The target, protein subunit release factor A from Chryseobacterium (possibly a single domain of it), has the sequence: MENKEELTNRLKNLLKRKEEFSILLENFNFQTKKEADQYIKNNQSKFDELKKITEEIREVKFLLMTPQEKNQYLEEQKKLKEKYSGN

The starting binder is a 126-residue nanobody: EVQLVESGGGLVQAGDSLRLSCTASGRIRSSNTVAWFRQAPGKEREFVSVISWSGDQTDYADSVRGRFSISADSAKNTVYLQMNSLKPEDTAVYYCAVGRGNPYLLRRFEDLYDHWGQGTQVTVSS

Modelled complex:
Amino acid sequence: MENKEELTNRLKNLLKRKEEFSILLENFNFQTKKEADQYIKNNQSKFDELKKITEEIREVKFLLMTPQEKNQYLEEQKKLKEKYSGN
Amino acid sequence: EVQLVESGGGLVQAGDSLRLSCTASGRIRSSNTVAWFRQAPGKEREFVSVISWSGDQTDYADSVRGRFSISADSAKNTVYLQMNSLKPEDTAVYYCAVGRGNPYLLRRFEDLYDHWGQGTQVTVSS
Repeated sequence: MENKEELTNRLKNLLKRKEEFSILLENFNFQTKKEADQYIKNNQSKFDELKKITEEIREVKFLLMTPQEKNQYLEEQKKLKEKYSGN
Repeated sequence: EVQLVESGGGLVQAGDSLRLSCTASGRIRSSNTVAWFRQAPGKEREFVSVISWSGDQTDYADSVRGRFSISADSAKNTVYLQMNSLKPEDTAVYYCAVGRGNPYLLRRFEDLYDHWGQGTQVTVSS
């Protein structure tokens, strides 16, 4: 169980790693969709890592929320999951 | 810091058209990519369309190809999404997002977008 300072430091490190991915990927200028698709296929482990980093960021941000922020977030998620049925 | 504001949403009937706008405040570089995503009730957010800020590279989700058209006006710092032949299945909150990198890459990875708008509701009744 992490305290607030540990969570904040973990978030900082995760954001730095994500920024490093963004900088690396910004250097590629794919001319076609097929070139990009081939690069993704050849580098699948990197993109899997990016997905895990992003999932962890969302988790840590949620854990750092105030009770009011958590309630607002949960209410918004509940609305997104409900089928709308008008009046 | 870049802020994105979507507009143009509303309630329309099936077969109607709508044009969404995404206006940015702050710096957007010519190498940046802008995209539209949407999230319907009870579903995960999904890719709709993407454009390089230069305007020369675009792509679309298969579900909207041929019906939606994306364009950019860099002088106005604005991206448009023209939505024709709307269906009830297009009902969603539409979000614009801007990120660094190539549109063909960024269409695949919403986690690479740096800034997101607040969203605009589109409701298509049958």

The site spans helical stretches of the target and a loop from Phe28 to Thr32. Target Leu25, Phe30, Ile40, Phe47 and Leu50 offer a hydrophobic surface, accompanied by acidic Glu19, Glu26 and Asp37 and basic Lys18 and Lys33. The starting nanobody meets it mainly through CDR3, its third variable loop. Residues are numbered sequentially along each chain, without an antibody numbering scheme. All structures and changes in binding are computed, not measured.

The first trial puts arginine in place of binder Gly101, aspartate in place of Asn102 and lysine in place of Asp111. Gly101 grazes target Glu26, Asn102 hydrogen-bonds to the target's Phe30 backbone, and Asp111 contacts target Lys18, Thr54 and Arg58. The variant is predicted to engage the target far less strongly than the starting design. It has no reliable pose; reversing a charge paired with target Arg58 may contribute.

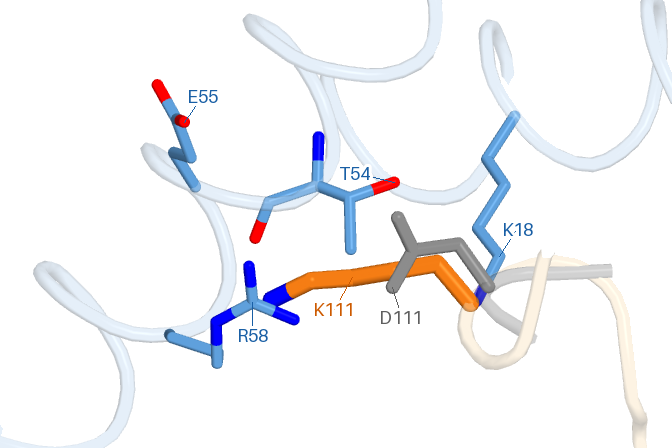
Lysine in place of binder Asp111 is overlaid on the earlier pose, with the old side chain gray, the new one orange, and target Lys18, Thr54, Glu55 and Arg58 blue. In every panel, a dashed line is a polar contact in that particular model; the discussion ignores those that don't recur across predictions.

The second trial puts valine in place of binder Phe109, which rests against target Ile40 and Phe47. The predicted effect on binding is favorable, and this design becomes the current lead, the base for subsequent swaps. Valine keeps the Phe47 contact, while binder Asp111 gains target Leu50 and loses its salt bridge to target Arg58. A smaller hydrophobic side chain may let the loop settle more comfortably.

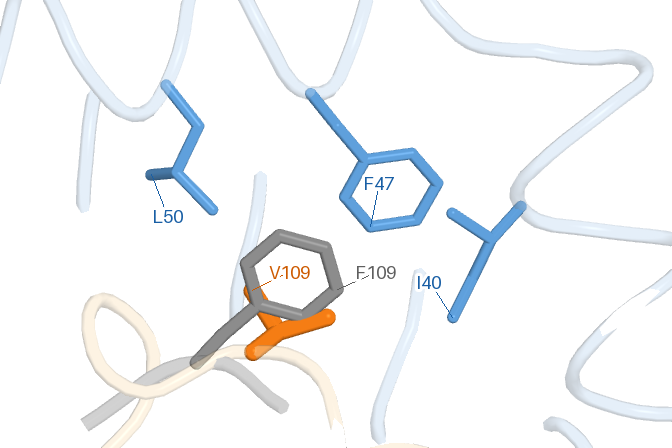
Valine in place of binder Phe109 appears with target Ile40, Phe47 and Leu50.

Next comes histidine in place of binder Arg100, which forms a salt bridge with target Glu19, hydrogen-bonds to Ser22 and lies against Glu26. Modelled binding deteriorates sharply versus the current lead. Histidine touches Ser22 and hydrogen-bonds to Glu26, but the salt bridge disappears, probably because the new side chain is shorter and mostly uncharged.

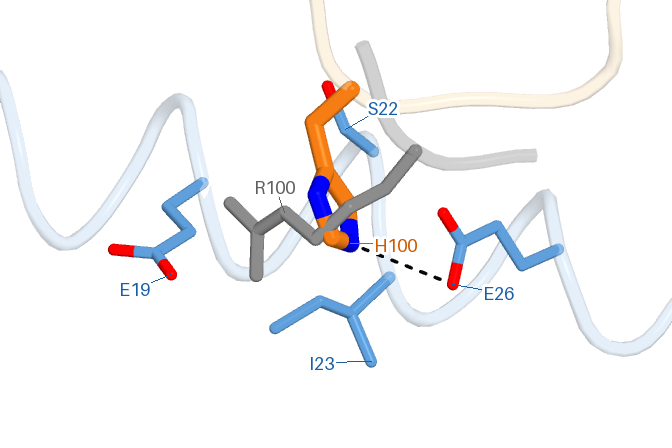
Histidine in place of binder Arg100 is shown with target Glu19, Ser22 and Glu26.

The fourth trial puts leucine in place of the same Arg100, the partner of target Glu19. This variant is expected to bind much more weakly than the current lead. Leucine still lies against target Ser22 and Glu26 but makes no polar bonds, suggesting that packing alone cannot substitute for charge beside this acidic patch.

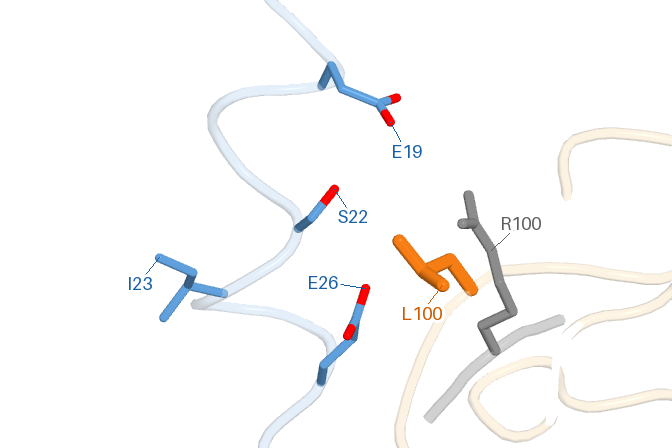
Leucine in place of binder Arg100 is shown with target Glu19, Ser22 and Glu26.

Lysine in place of binder Leu105 alters a residue nestled among target Leu25, Phe30, Ile40 and Phe47. The computed effect on binding is strongly unfavorable. No dependable pose emerges, and the likely cause is the cost of burying a charge among hydrophobic side chains.

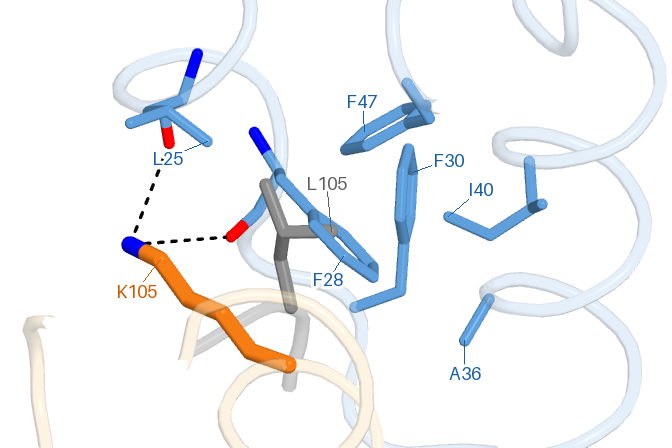
Lysine in place of binder Leu105 appears with target Leu25, Phe30, Ile40 and Phe47.

The sixth trial combines proline in place of binder Ser31, tyrosine in place of Arg100 and histidine in place of Tyr104. Ser31, in CDR1, hydrogen-bonds to target Glu26, Arg100 pairs with target Glu19, and Tyr104 lies along target Gln31, Thr32 and Lys33. Predicted binding falls far below that of the current lead. His104 keeps those neighbors and bonds to the Gln31 backbone, but Pro31 makes no lasting contact and Tyr100 touches only Glu26. The missing Glu19 salt bridge plausibly contributes.

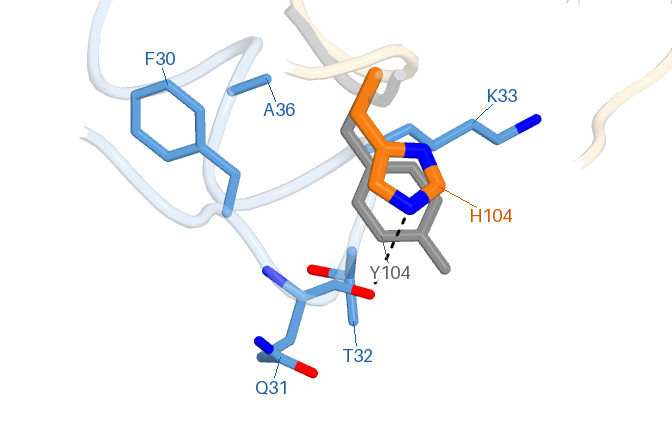
Histidine in place of binder Tyr104 is drawn with target Gln31, Thr32 and Lys33.

The seventh trial puts histidine in place of binder Gly101, leucine in place of Asn102 and lysine in place of Arg108. Gly101 and Asn102 adjoin target Glu26 and Phe30, respectively, while Arg108 pairs with target Asp37 and leans on Ile40. The variant is predicted to engage far less strongly than the current lead. Its placement is uncertain, though leucine's side chain cannot hydrogen-bond to the target backbone as asparagine's can.

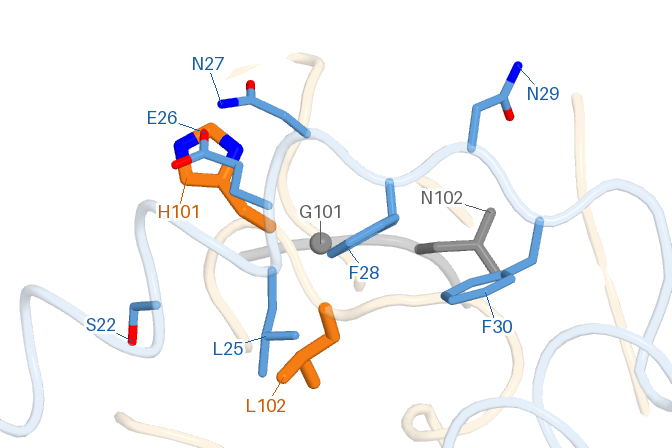
Leucine in place of binder Asn102 and histidine in place of Gly101 are overlaid on the earlier pose by target Glu26 and Phe30.

The eighth trial brings tyrosine in place of binder Ser31 and histidine in place of both Tyr104 and Arg108, whose respective target partners include Glu26, Lys33 and Asp37. The expected effect on binding is heavily unfavorable. Without a trustworthy pose, weaker attraction to Asp37 is only one candidate explanation.

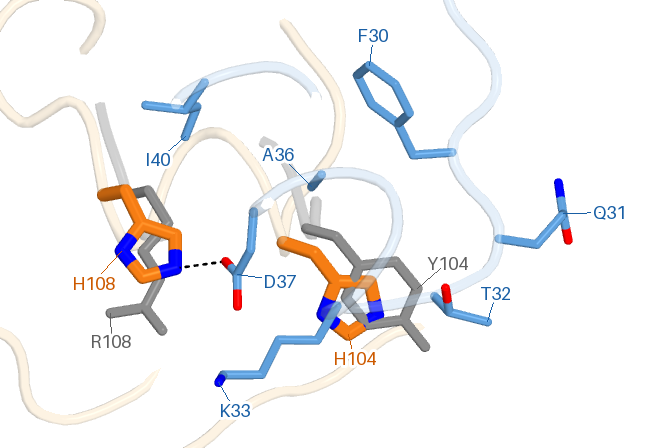
Histidines in place of binder Tyr104 and Arg108 appear with target Lys33, Asp37 and Ile40.

The ninth trial puts tyrosine in place of binder Arg108 and phenylalanine in place of both Val109 and Leu112. On the target, the arginine meets Asp37 and Ile40, the valine Phe47, and the leucine Leu25 and Leu50. Modelled binding holds roughly steady, and the current lead stays. The pose shifts: Tyr108 hydrogen-bonds to target Lys33, and both phenylalanines spread over target Leu25, Leu50 and nearby residues. Broader packing may offset the lost salt bridges to target Asp37 and Glu19.

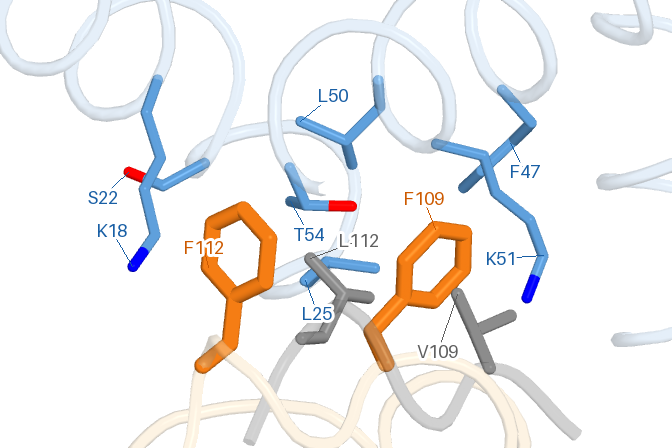
Phenylalanines in place of binder Val109 and Leu112 appear with target Leu25, Phe47 and Leu50.

The tenth trial puts aspartate in place of binder Gly101, histidine in place of Tyr104 and glycine in place of Asp111. Gly101 skims target Glu26, Tyr104 lines target Gln31 to Lys33, and Asp111 meets target Lys18, Leu50 and Thr54. The variant is computed to bind far more weakly than the current lead. Its pose is unresolved; repulsion from Glu26 and lost packing at binder position 111 are both possible.

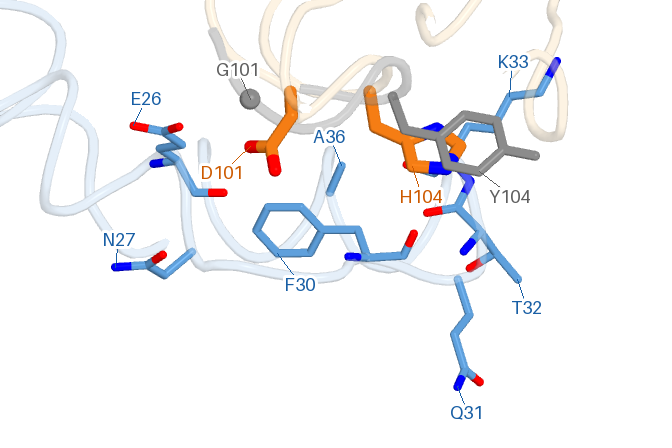
Histidine in place of binder Tyr104 and aspartate in place of Gly101 are overlaid on the earlier pose by target Glu26 and Lys33.

Phenylalanine in place of binder Tyr104 removes the hydroxyl from the ring lying along target Gln31, Thr32 and Lys33. The predicted effect on binding is essentially null, so the swap is not kept. Phenylalanine touches the same residues, which suggests that the hydroxyl adds little.

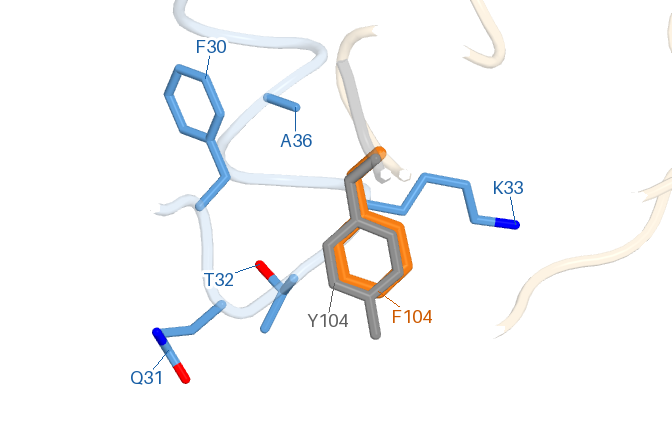
Phenylalanine in place of binder Tyr104 is drawn with target Gln31, Thr32 and Lys33.

The twelfth trial puts tryptophan in place of binder Ser31 and serine in place of both Gly101 and Leu112. The first two positions adjoin target Glu26, and Leu112 covers target Leu25 and Leu50. Computed binding drops steeply versus the current lead. The binder cannot be placed reliably; a small polar residue at its position 112 may leave hydrophobic surface uncovered, but no swap is isolated.

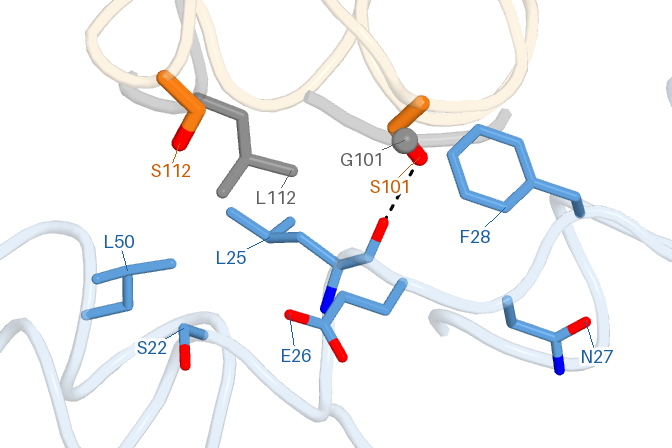
Serines in place of binder Leu112 and Gly101 appear with target Leu25, Glu26 and Leu50.

Proline in place of binder Gly101 changes a residue that only brushes target Glu26. The variant is predicted to engage far less strongly than the current lead. No clear pose results, and so faint a contact does not explain the loss. Proline may forbid a backbone shape that CDR3 needs.

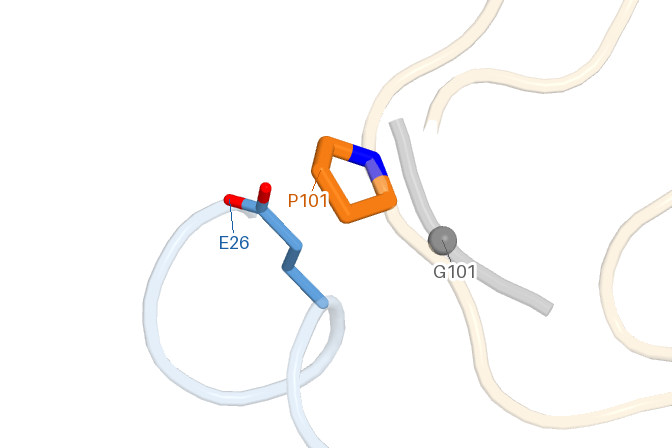
Proline in place of binder Gly101 is overlaid on the earlier pose by target Glu26.

The fourteenth trial puts lysine in place of binder Arg100, which contacts target Glu19, Ser22 and Glu26. The modelled effect on binding is unfavorable, though less so than with histidine or leucine. Lysine retains the Glu19 salt bridge and Glu26 packing but lacks the Ser22 hydrogen bond. Charge appears to supply much of arginine's value, with its longer reach and broader hydrogen bonding perhaps adding the rest.

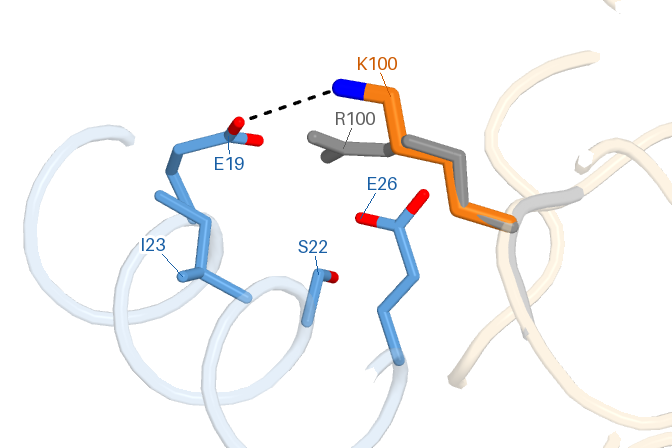
Lysine in place of binder Arg100 is shown with target Glu19, Ser22 and Glu26.

The fifteenth trial puts leucine in place of binder Ser31 and glutamine in place of both Arg100 and Arg107. Ser31 and Arg100 bond to target Glu26 and Glu19, respectively, while Arg107 sits near the like charge of target Lys33. Predicted binding deteriorates greatly versus the current lead. There is no credible pose to inspect, but lost polar bonds may outweigh any relief of repulsion.

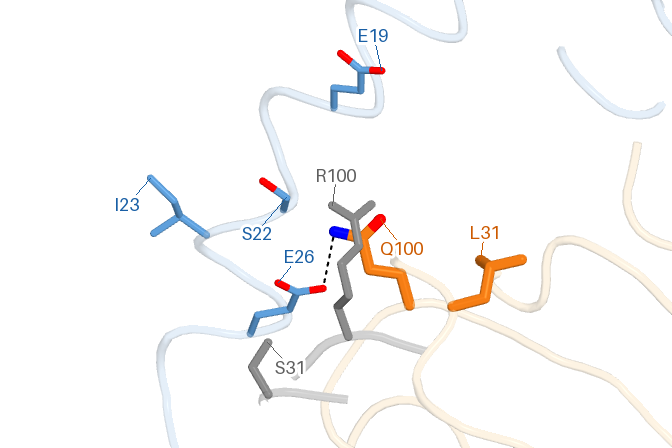
Glutamine in place of binder Arg100 and leucine in place of Ser31 appear with target Glu19 and Glu26.

Leucine in place of binder Tyr104 exchanges the ring beside target Gln31, Thr32 and Lys33 for a branched side chain. The variant is expected to bind much less strongly than the current lead. Leucine touches target Phe30 and Thr32. Despite some new contacts elsewhere, binder Gln57 and Asn102 lose their hydrogen bonds to the Phe30 backbone, and binder Leu105 leaves target Phe47. A flat ring probably helps hold these residues in register.

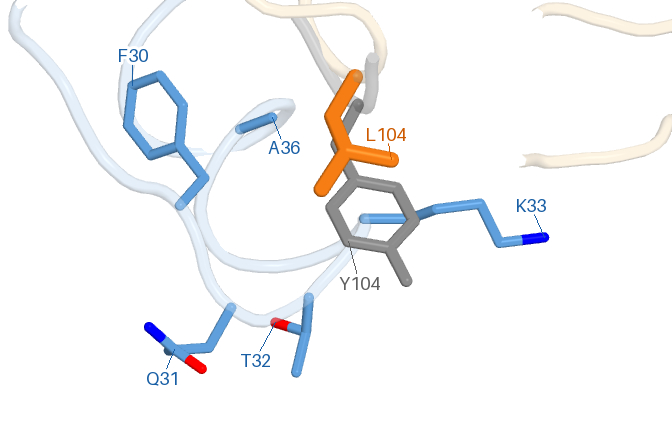
Leucine in place of binder Tyr104 is drawn with target Phe30, Thr32 and Lys33.

The seventeenth trial puts asparagine in place of binder Gly101, serine in place of Asp111 and tryptophan in place of Tyr113. Gly101 and Tyr113 lightly touch target Glu26 and Lys18, respectively, and Asp111 meets target Lys18, Leu50 and Thr54. The computed effect on binding is unfavorable. Asn101 hydrogen-bonds to the backbone of target Ser22 and Leu25, Ser111 preserves the aspartate's contacts, and Trp113 finds no stable partner. These contacts do not explain the decline.

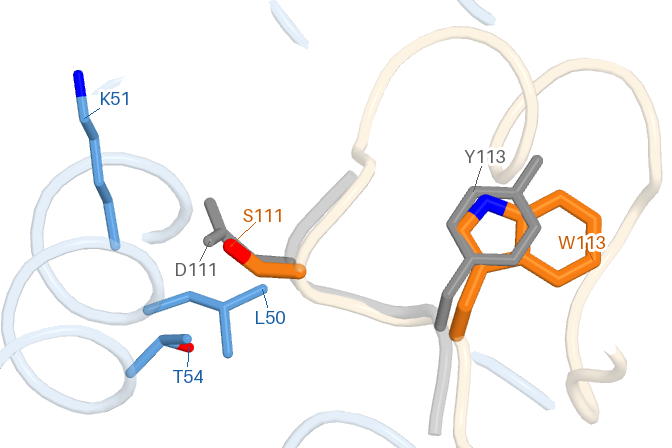
Serine in place of binder Asp111 and tryptophan in place of Tyr113 appear with target Leu50, Lys51 and Thr54.

The eighteenth trial puts aspartate in place of binder Gly101, arginine in place of Asn102 and proline in place of Tyr104, a stretch facing target Glu26 and Phe30 to Lys33. Modelled binding declines severely versus the current lead. The pose is indeterminate; losing the aromatic ring and constraining the backbone could each play a part.

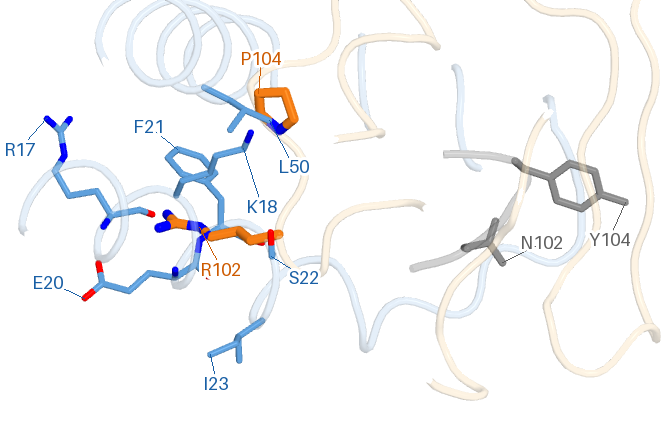
Proline in place of binder Tyr104 and arginine in place of Asn102 are overlaid on the earlier pose, with target Lys18, Phe21 and Ser22.

The nineteenth trial puts isoleucine in place of binder Gln57, histidine in place of Asn102 and glutamate in place of Asp111. Gln57, in CDR2, and Asn102 hydrogen-bond to the target's Phe30 backbone, while Asp111 meets target Lys18, Leu50 and Thr54. The variant is predicted to engage more strongly than the current lead and replaces it. His102 keeps the Phe30 bond and also bonds to target Asn29, Glu111 extends its packing to target Lys51, and binder Asp59 now touches target Lys33. Ile57 has no persistent contact. The larger side chains at binder positions 102 and 111 may account for the gain, although no swap can be credited alone.

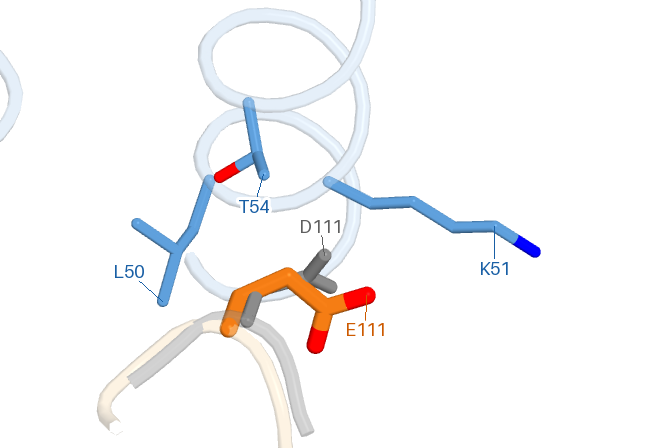
Glutamate in place of binder Asp111 is shown with target Leu50, Lys51 and Thr54.

The best design overall carries Ile57, His102, Val109 and Glu111. Its interface is modelled with confidence, and it is predicted to bind far better than the starting nanobody. Its sequence is: EVQLVESGGGLVQAGDSLRLSCTASGRIRSSNTVAWFRQAPGKEREFVSVISWSGDITDYADSVRGRFSISADSAKNTVYLQMNSLKPEDTAVYYCAVGRGHPYLLRRVEELYDHWGQGTQVTVSS

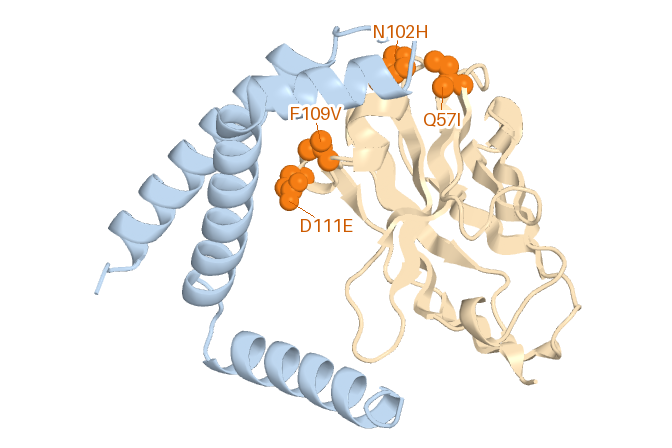
The whole final complex shows the target in pale blue, the binder in pale orange and the side chains that differ from the start as orange spheres.

The predictions favor a binder whose CDR3 covers the target's hydrophobic surface and pairs with the acidic residues around it. Binder Leu105, Val109 and Leu112 supply the nonpolar side chains for target Leu25, Phe30, Ile40, Phe47 and Leu50, with valine preferred to phenylalanine at position 109 as a single swap. Binder position 100 calls for a long, positive side chain toward target Glu19, arginine ahead of lysine. Binder Arg108 pairs with target Asp37, although a more aromatic interface in a shifted pose fares about as well without either salt bridge.

Along the target loop, the predictions favor tyrosine or phenylalanine at binder position 104 and a hydrogen-bonding side chain at 102 for the target's Phe30 backbone. Histidine there and glutamate at binder position 111, against target Leu50, Lys51 and Thr54, are supported only as a set with Ile57. The swaps to avoid in the binder are a charge such as lysine at 105, neutral residues at 100, leucine at 104 and proline at 101. Glycine remains the safest choice at 101, since every variant that replaces it has weaker predicted binding, though only proline is tested alone.